Q: The target is the endonuclease/exonuclease/phosphatase domain-containing protein of Sander lucioperca, possibly just one domain of it: MWPGTKIADGTRFVRVQLVYKDDKGRVLIIDCEYNDCSLRILNIYAPNVDTERKIFFKSLHKWYSGNMLFFGDFNVAQTPNDLSMNNIFKGDVSRNELKELMRKNNLCDVWRTTYPKQRTFSRRQMVLQVLKQSRIDLCLVST

The starting design is a 69-residue minibinder: MKILEAFLEVFAAVFGEFPPEVPKKLKKFWEFFREAREESKKGKKPFSKEKQEELAELLIEFLKSLSKN

Modelled complex:
């Protein structure tokens, strides 16, 4: 049961401990307690190349814990609404792997669930003088 | 910054309301993360050890600010 679904009466994080840092700065993992429940927080910097990113997401299954929060740069858009209108929703071999990670770890993109259709972006790129935007910085939370 | 506001909205939904120093600590962490990411992309290399250690410190500082009473 996720403690944050209770009455909002104050926030207490204790026993904050760094558990893991990978050699390439792609994963930081911190364990803590929030309202007497264990919580694992992961900061993510996913690879830019989609085939490497697939392997990276696959490797994250080993860190499973009951209550988890992931946030950071996942480098892939999940839905067409995560792209600006002039940006084509193309295949990405890592996207299904991210969906599988979320399914197996009971993770939800809470912001997208709250706002199913809203377009808000975290990356801006100029490609051939056309502005393209995407939402690739995500916060995923145990359901 | 819109993504920072989105993160804060999710954190508030999960953990409840928090004092004003909490958003400042998250902003400090996220801005450092963005700079480290841009250097990594430009140099086509992973985060330096120093960058990753600073990121860990800033993230821990943010999380501890959630527990201050």
């Amino acid at each position: 049961m996720w403690p944050g679904t209770k009455i909002a009466d104050g926030t207490r994080f204790v026993r904050v401990q760094l558990v893991y840092k990978d050699d390439k700065g792609r994963v930081l993992i911190i364990d803590c307690e929030y309202n007497d429940c264990s919580l694992r927080i992961l900061n993510i910097y996913a690879p830019n190349v989609d085939t490497e990113r697939k392997i990276f997401f696959k490797s994250l299954h080993k860190w499973y814990s009951g209550n988890m929060l992931f946030f950071g740069d996942f480098n892939v858009a999940q839905t067409p609404n995560d792209l600006s209108m002039n940006n084509i929703f193309k295949g990405d071999v890592s996207r299904n792997e991210l969906k599988e990670l979320m399914r197996k770890n009971n993770l939800c993109d809470v912001w997208r669930t709250t706002y199913p259709k809203q377009r808000t972006f975290s990356r801006r790129q100029m490609v051939l003088q056309v502005l393209k935007q995407s939402r690739i910085d995500l916060c995923l939370v145990s359901t | 910054m819109k993504i920072l506001e989105a993160f804060l909205e999710v954190f508030a939904a999960v953990f409840g309301e928090f004092p004003p120093e909490v958003p400042k600590k998250l902003k400090k962490f996220w801005e450092f993360f963005r700079e480290a990411r841009e250097e990594s992309k430009k140099g086509k290399k992973p985060f330096s050890k120093e960058k990753q250690e600073e990121l860990a410190e800033l993230l821990i500082e943010f999380l501890k600010s959630l527990s201050k009473n």

Where do they meet?

A: The binder's three helices lie against target strands and their neighboring loops and helices. The site includes hydrophobic residues such as Ile30, Phe71 and Val110, and the acidic Asp73 and Asp137. All structures and binding effects here are computed predictions, not measurements. Each trial is compared with the working design, the best so far.

Q: How does binding shift, if at all, with L63F?

A: Predicted binding shifts sharply downward. Leu63, in the binder's third helix, packs against the target's Val16, Ile30 and Ile41. Phenylalanine leaves no reliable pose, perhaps because its ring is too bulky for that patch.

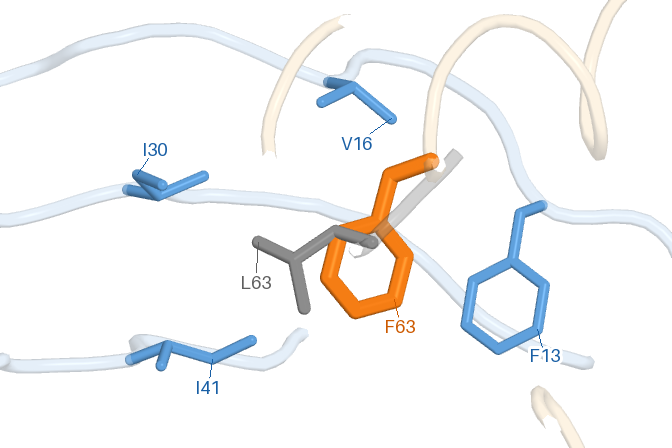
L63F, with the old side chain gray, the new one orange, and target Phe13, Val16, Ile30 and Ile41 blue. These views use one predicted model apiece and draw its polar contacts as dashes; the description keeps to bonds found in a majority of the models.

Q: Is the effect of F29S on affinity positive, negative, or null?

A: Strongly negative, by prediction. The binder's Phe29, in helix two, rests on target Asn43 and Phe71. The serine variant cannot be placed with confidence, probably for want of that broad hydrophobic ring.

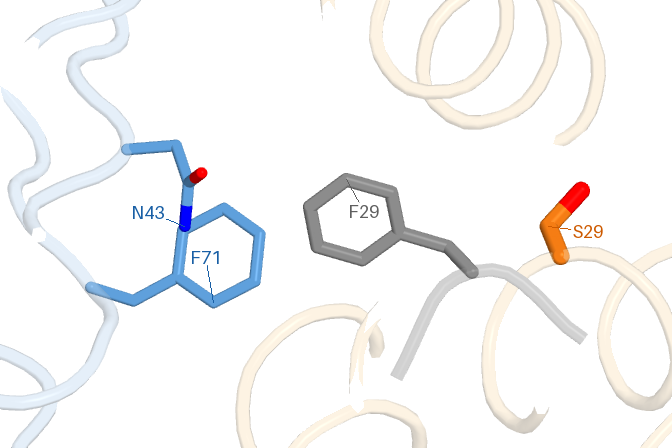
F29S laid onto the earlier pose, beside target Asn43 and Phe71.

Q: Would you call the I3V variant a stronger or weaker binder?

A: Much weaker, as modelled. Ile3, early in the binder's first helix, touches target Ser122 and Asp137. Valine is only one carbon smaller, yet the pose becomes uncertain, a larger effect than these contacts readily explain.

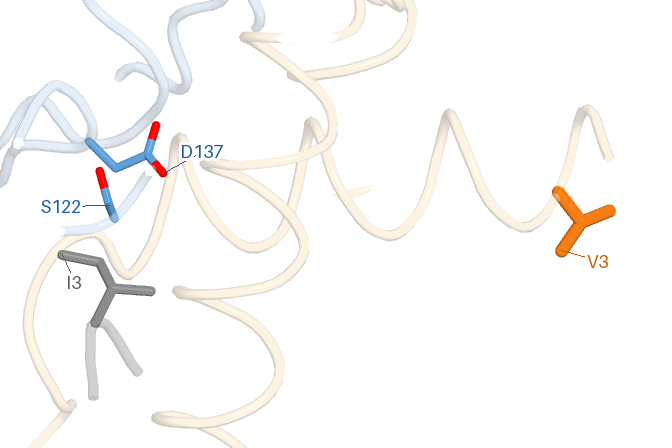
I3V laid onto the earlier pose, near target Ser122 and Asp137.

Q: Would V10I make the binder better?

A: Probably not; it is predicted to be worse. In helix one, Val10 meets the target's Val110, Trp111 and Cys139. Isoleucine loses Trp111, although binder Trp30 gains target Phe71. The extra carbon may disturb how the helix sits.

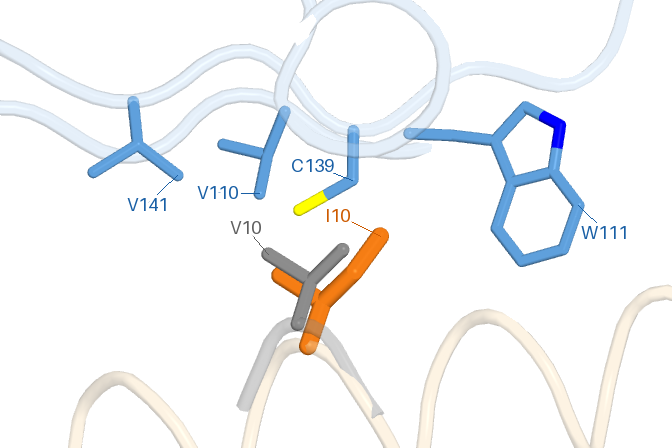
V10I among target Val110, Trp111, Cys139 and Val141.

Q: What happens to binding if we go with E17K?

A: Predicted binding improves, and E17K enters the working design. Neither side chain at this loop position steadily touches the target. Helix one does rearrange: Ile3 trades target Ser122 for Leu138, Ala6 trades Trp111 for Val110 and Cys139, and Phe7 leaves Asp137. The charge reversal may act indirectly, but the contacts don't show how.

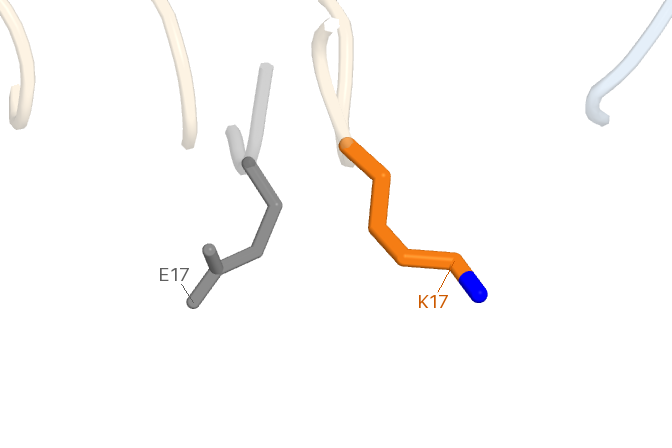
E17K, with no target residue close enough to draw.

Q: Does F7I shift binding?

A: It shifts upward in the prediction, so F7I is carried forward. Phe7, in helix one, lies against target Leu69 and Phe71; isoleucine keeps Phe71 and swaps Leu69 for Cys139. Binder Val10 picks up Leu69 and Phe15 reaches target Cys32, while binder Lys68 lets go of target Arg12. A smaller hydrophobic side chain may let the helix settle better.

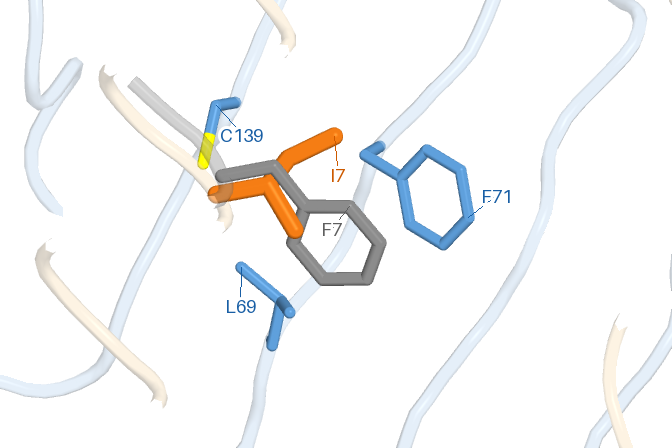
F7I beside target Leu69, Phe71 and Cys139.

Q: Is L66N positive, negative, or null for affinity?

A: The computed effect is strongly negative. Leu66, ending the binder's third helix, has a backbone hydrogen bond with target Arg12. Asparagine gives no trustworthy pose. That bond doesn't explain the loss, though a polar residue could weaken the binder's own packing.

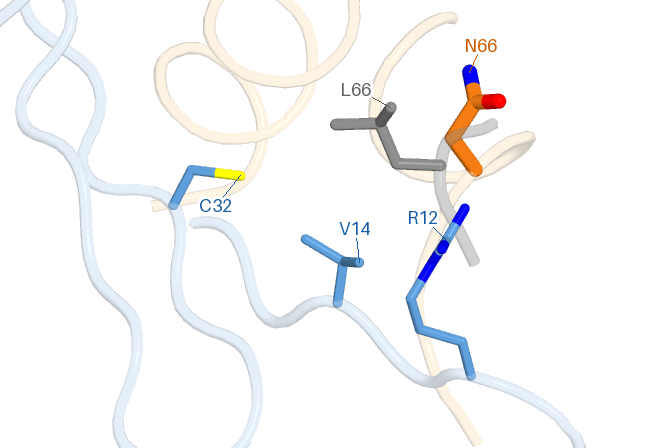
L66N laid onto the earlier pose, near target Arg12, Val14 and Cys32.

Q: With R37Y, is the binder stronger or weaker?

A: It is expected to be far weaker. Arg37, in helix two, packs against target Tyr45 and Asp73 and forms salt bridges with Asp73 and Asp137. Tyrosine has no positive charge to offer those acids, which likely explains why no dependable pose emerges.

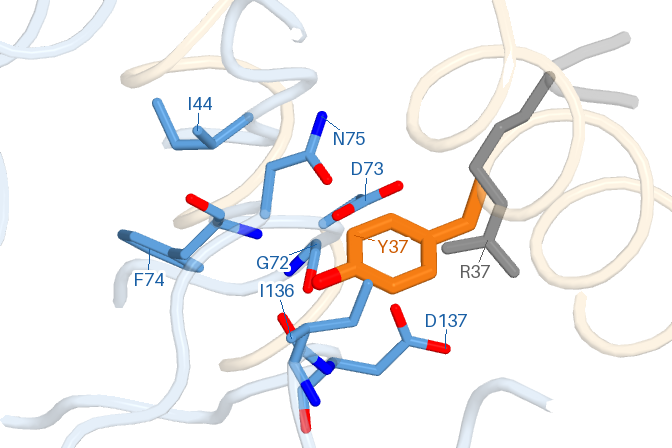
R37Y laid onto the earlier pose, with target residues including Asp73 and Asp137.

Q: Would F15N be an improvement?

A: Probably not; the prediction looks worse. Phe15, ending helix one, contacts target Cys32 and Tyr34 and has a backbone hydrogen bond with Arg12. Asparagine merely grazes Arg12 and Phe13. Binder Val10 and Phe11 also lose target Leu69 and Ile41 respectively, though binder Leu66 gains Phe13. The ring seems to anchor this end of the helix.

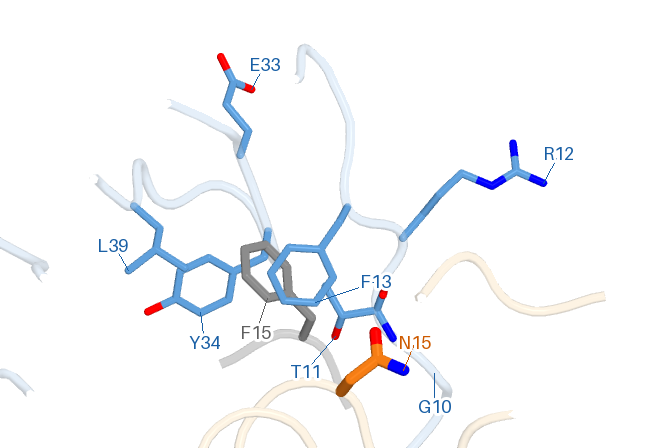
F15N near target residues including Arg12, Phe13 and Tyr34.

Q: What happens with F29K?

A: Predicted binding gets much weaker. Replacing the binder's Phe29 with lysine, like serine, leaves the pose in doubt. Since both a small polar and a long charged residue fare badly, the surface at target Asn43 and Phe71 seems to need a hydrophobic ring.

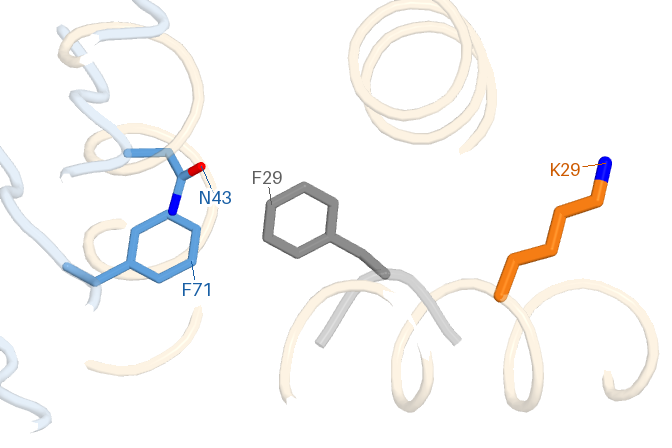
F29K laid onto the earlier pose, beside target Asn43 and Phe71.

Q: How does binding shift with P46T?

A: Downward, as computed. Pro46, in the loop between helices two and three, touches target Lys24, as does threonine. Binder Lys45 gains a backbone hydrogen bond with target Arg26, but binder Ser40 stops packing on target Tyr45 and binder Lys41 loses its salt bridge to Asp73. Proline's rigidity may hold the end of helix two in place.

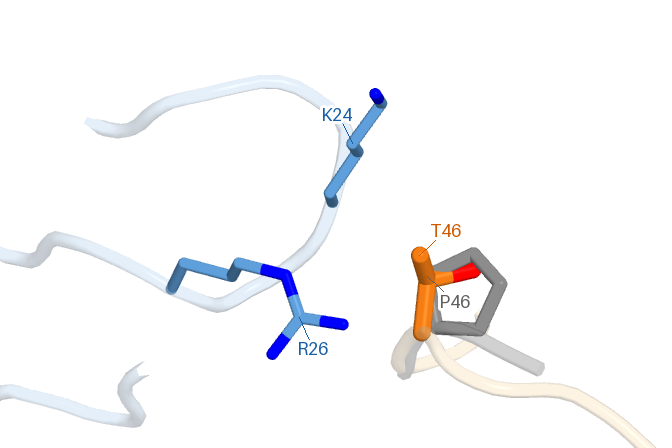
P46T beside target Lys24 and Arg26.

Q: What is the effect of F47A on affinity?

A: Heavily negative, in the prediction. Phe47, in the same binder loop, covers target Gly25 and Tyr45. Alanine's methyl group presumably cannot span that surface, and no convincing pose remains.

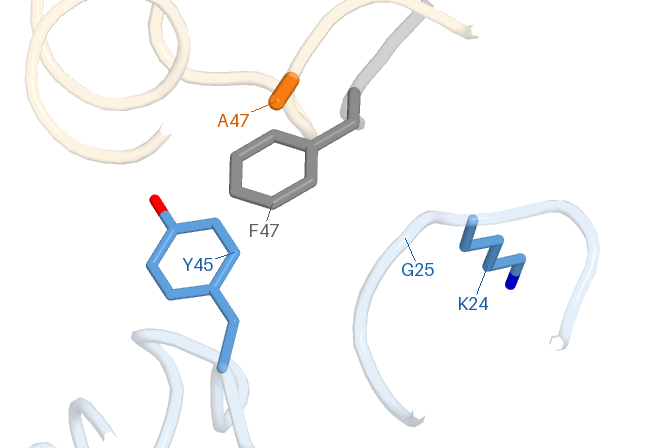
F47A near target Lys24, Gly25 and Tyr45.

Q: Would A56E give a stronger or weaker binder?

A: A far weaker one is predicted. Ala56, in helix three, sits against target Leu28. With glutamate the binder has no well-defined placement, plausibly because a larger, charged group is forced into a close hydrophobic contact.

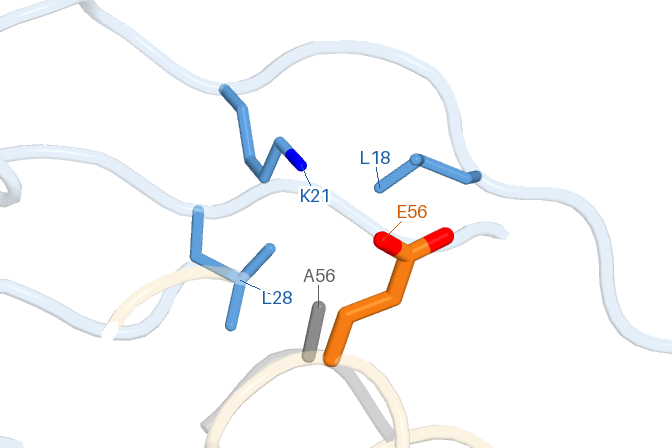
A56E laid onto the earlier pose, near target Leu18, Lys21 and Leu28.

Q: Would A6L make the binder better?

A: Probably not; predicted binding looks about unchanged, so alanine stays. Ala6, in helix one, touches target Val110 and Cys139; leucine keeps Val110 and exchanges Cys139 for Trp111. Binder Lys68 gains contact with target Thr11 and a backbone hydrogen bond to Arg12, but also nears that arginine's like charge. Gains and losses may cancel.

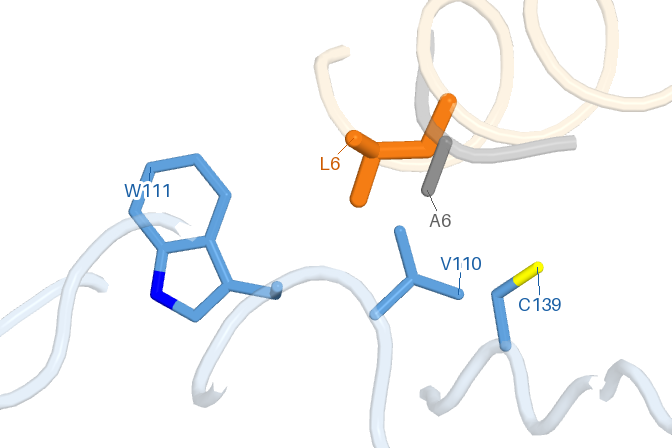
A6L beside target Val110, Trp111 and Cys139.

Q: What happens to binding with L55V?

A: It gets much weaker in the prediction. Leu55, in helix three, only brushes target Leu28, yet valine leaves the pose unresolved. So slight a contact doesn't account for this; valine's lower preference for helices or poorer packing within the binder might.

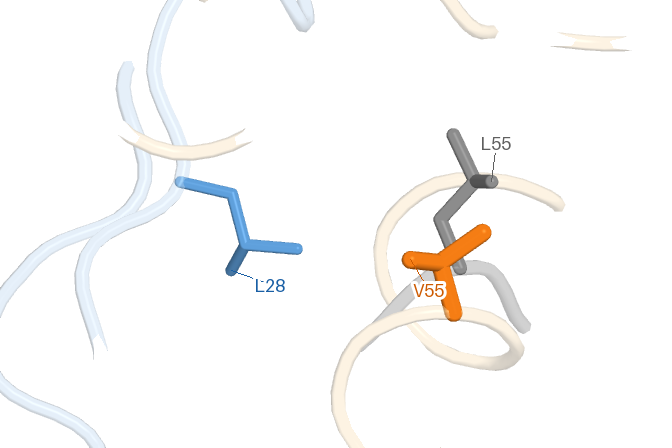
L55V laid onto the earlier pose, near target Leu28.

Q: Does binding shift with E9M?

A: Predicted binding shifts upward, and the substitution is kept. Glu9, in helix one, hardly reaches target Val110 and Thr114, whereas methionine packs against Thr114. Binder Glu5 gains contact with target Trp111 and a hydrogen bond to Tyr115, and binder Val10 gains Val110. A flexible, uncharged side chain appears to suit this target helix.

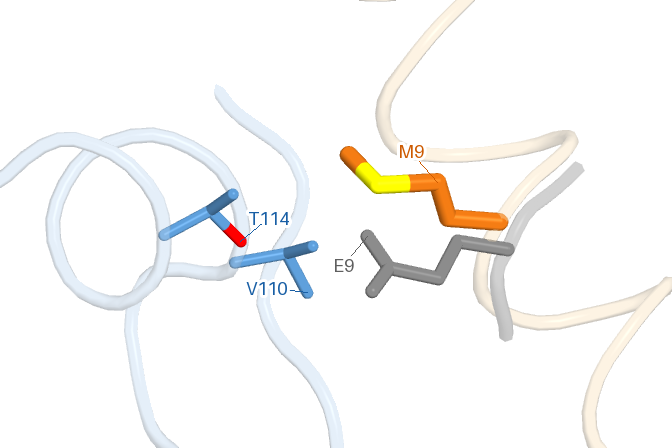
E9M beside target Val110 and Thr114.

Q: Which design comes out best?

A: The one combining E17K, F7I and E9M. It is predicted to bind far better than the start, with a confidently modelled interface: MKILEAILMVFAAVFGKFPPEVPKKLKKFWEFFREAREESKKGKKPFSKEKQEELAELLIEFLKSLSKN

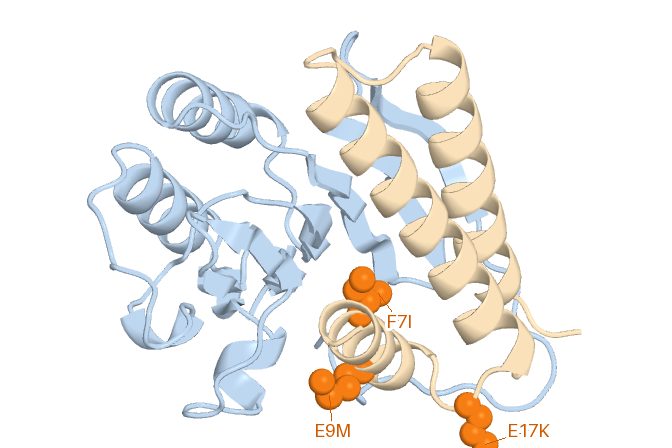
The final complex, with the target pale blue, the binder pale orange and the changed side chains as orange spheres.

Q: What does this target want from a binder?

A: The predictions favor hydrophobic side chains of well-matched size. In the binder's first helix, that means isoleucine at 3 and 7 against target Phe71, methionine at 9 against Thr114, and valine at 10 against Val110; position 6 accepts alanine or leucine. In its third helix, they favor a small Ala56 against target Leu28, and Leu63 against Val16, Ile30 and Ile41.

They also favor phenylalanine at binder positions 15, 29 and 47, facing target Tyr34, Phe71 and Tyr45 respectively, and a positive Arg37 for target Asp73 and Asp137. The binder's Lys17, Pro46, Leu55 and Leu66 are preferred too, possibly for indirect reasons.

The changes they disfavor are replacing those rings with small or polar residues, removing the charge at 37, putting glutamate at 56, enlarging 10 or 63, and trimming 3 or 55 to valine.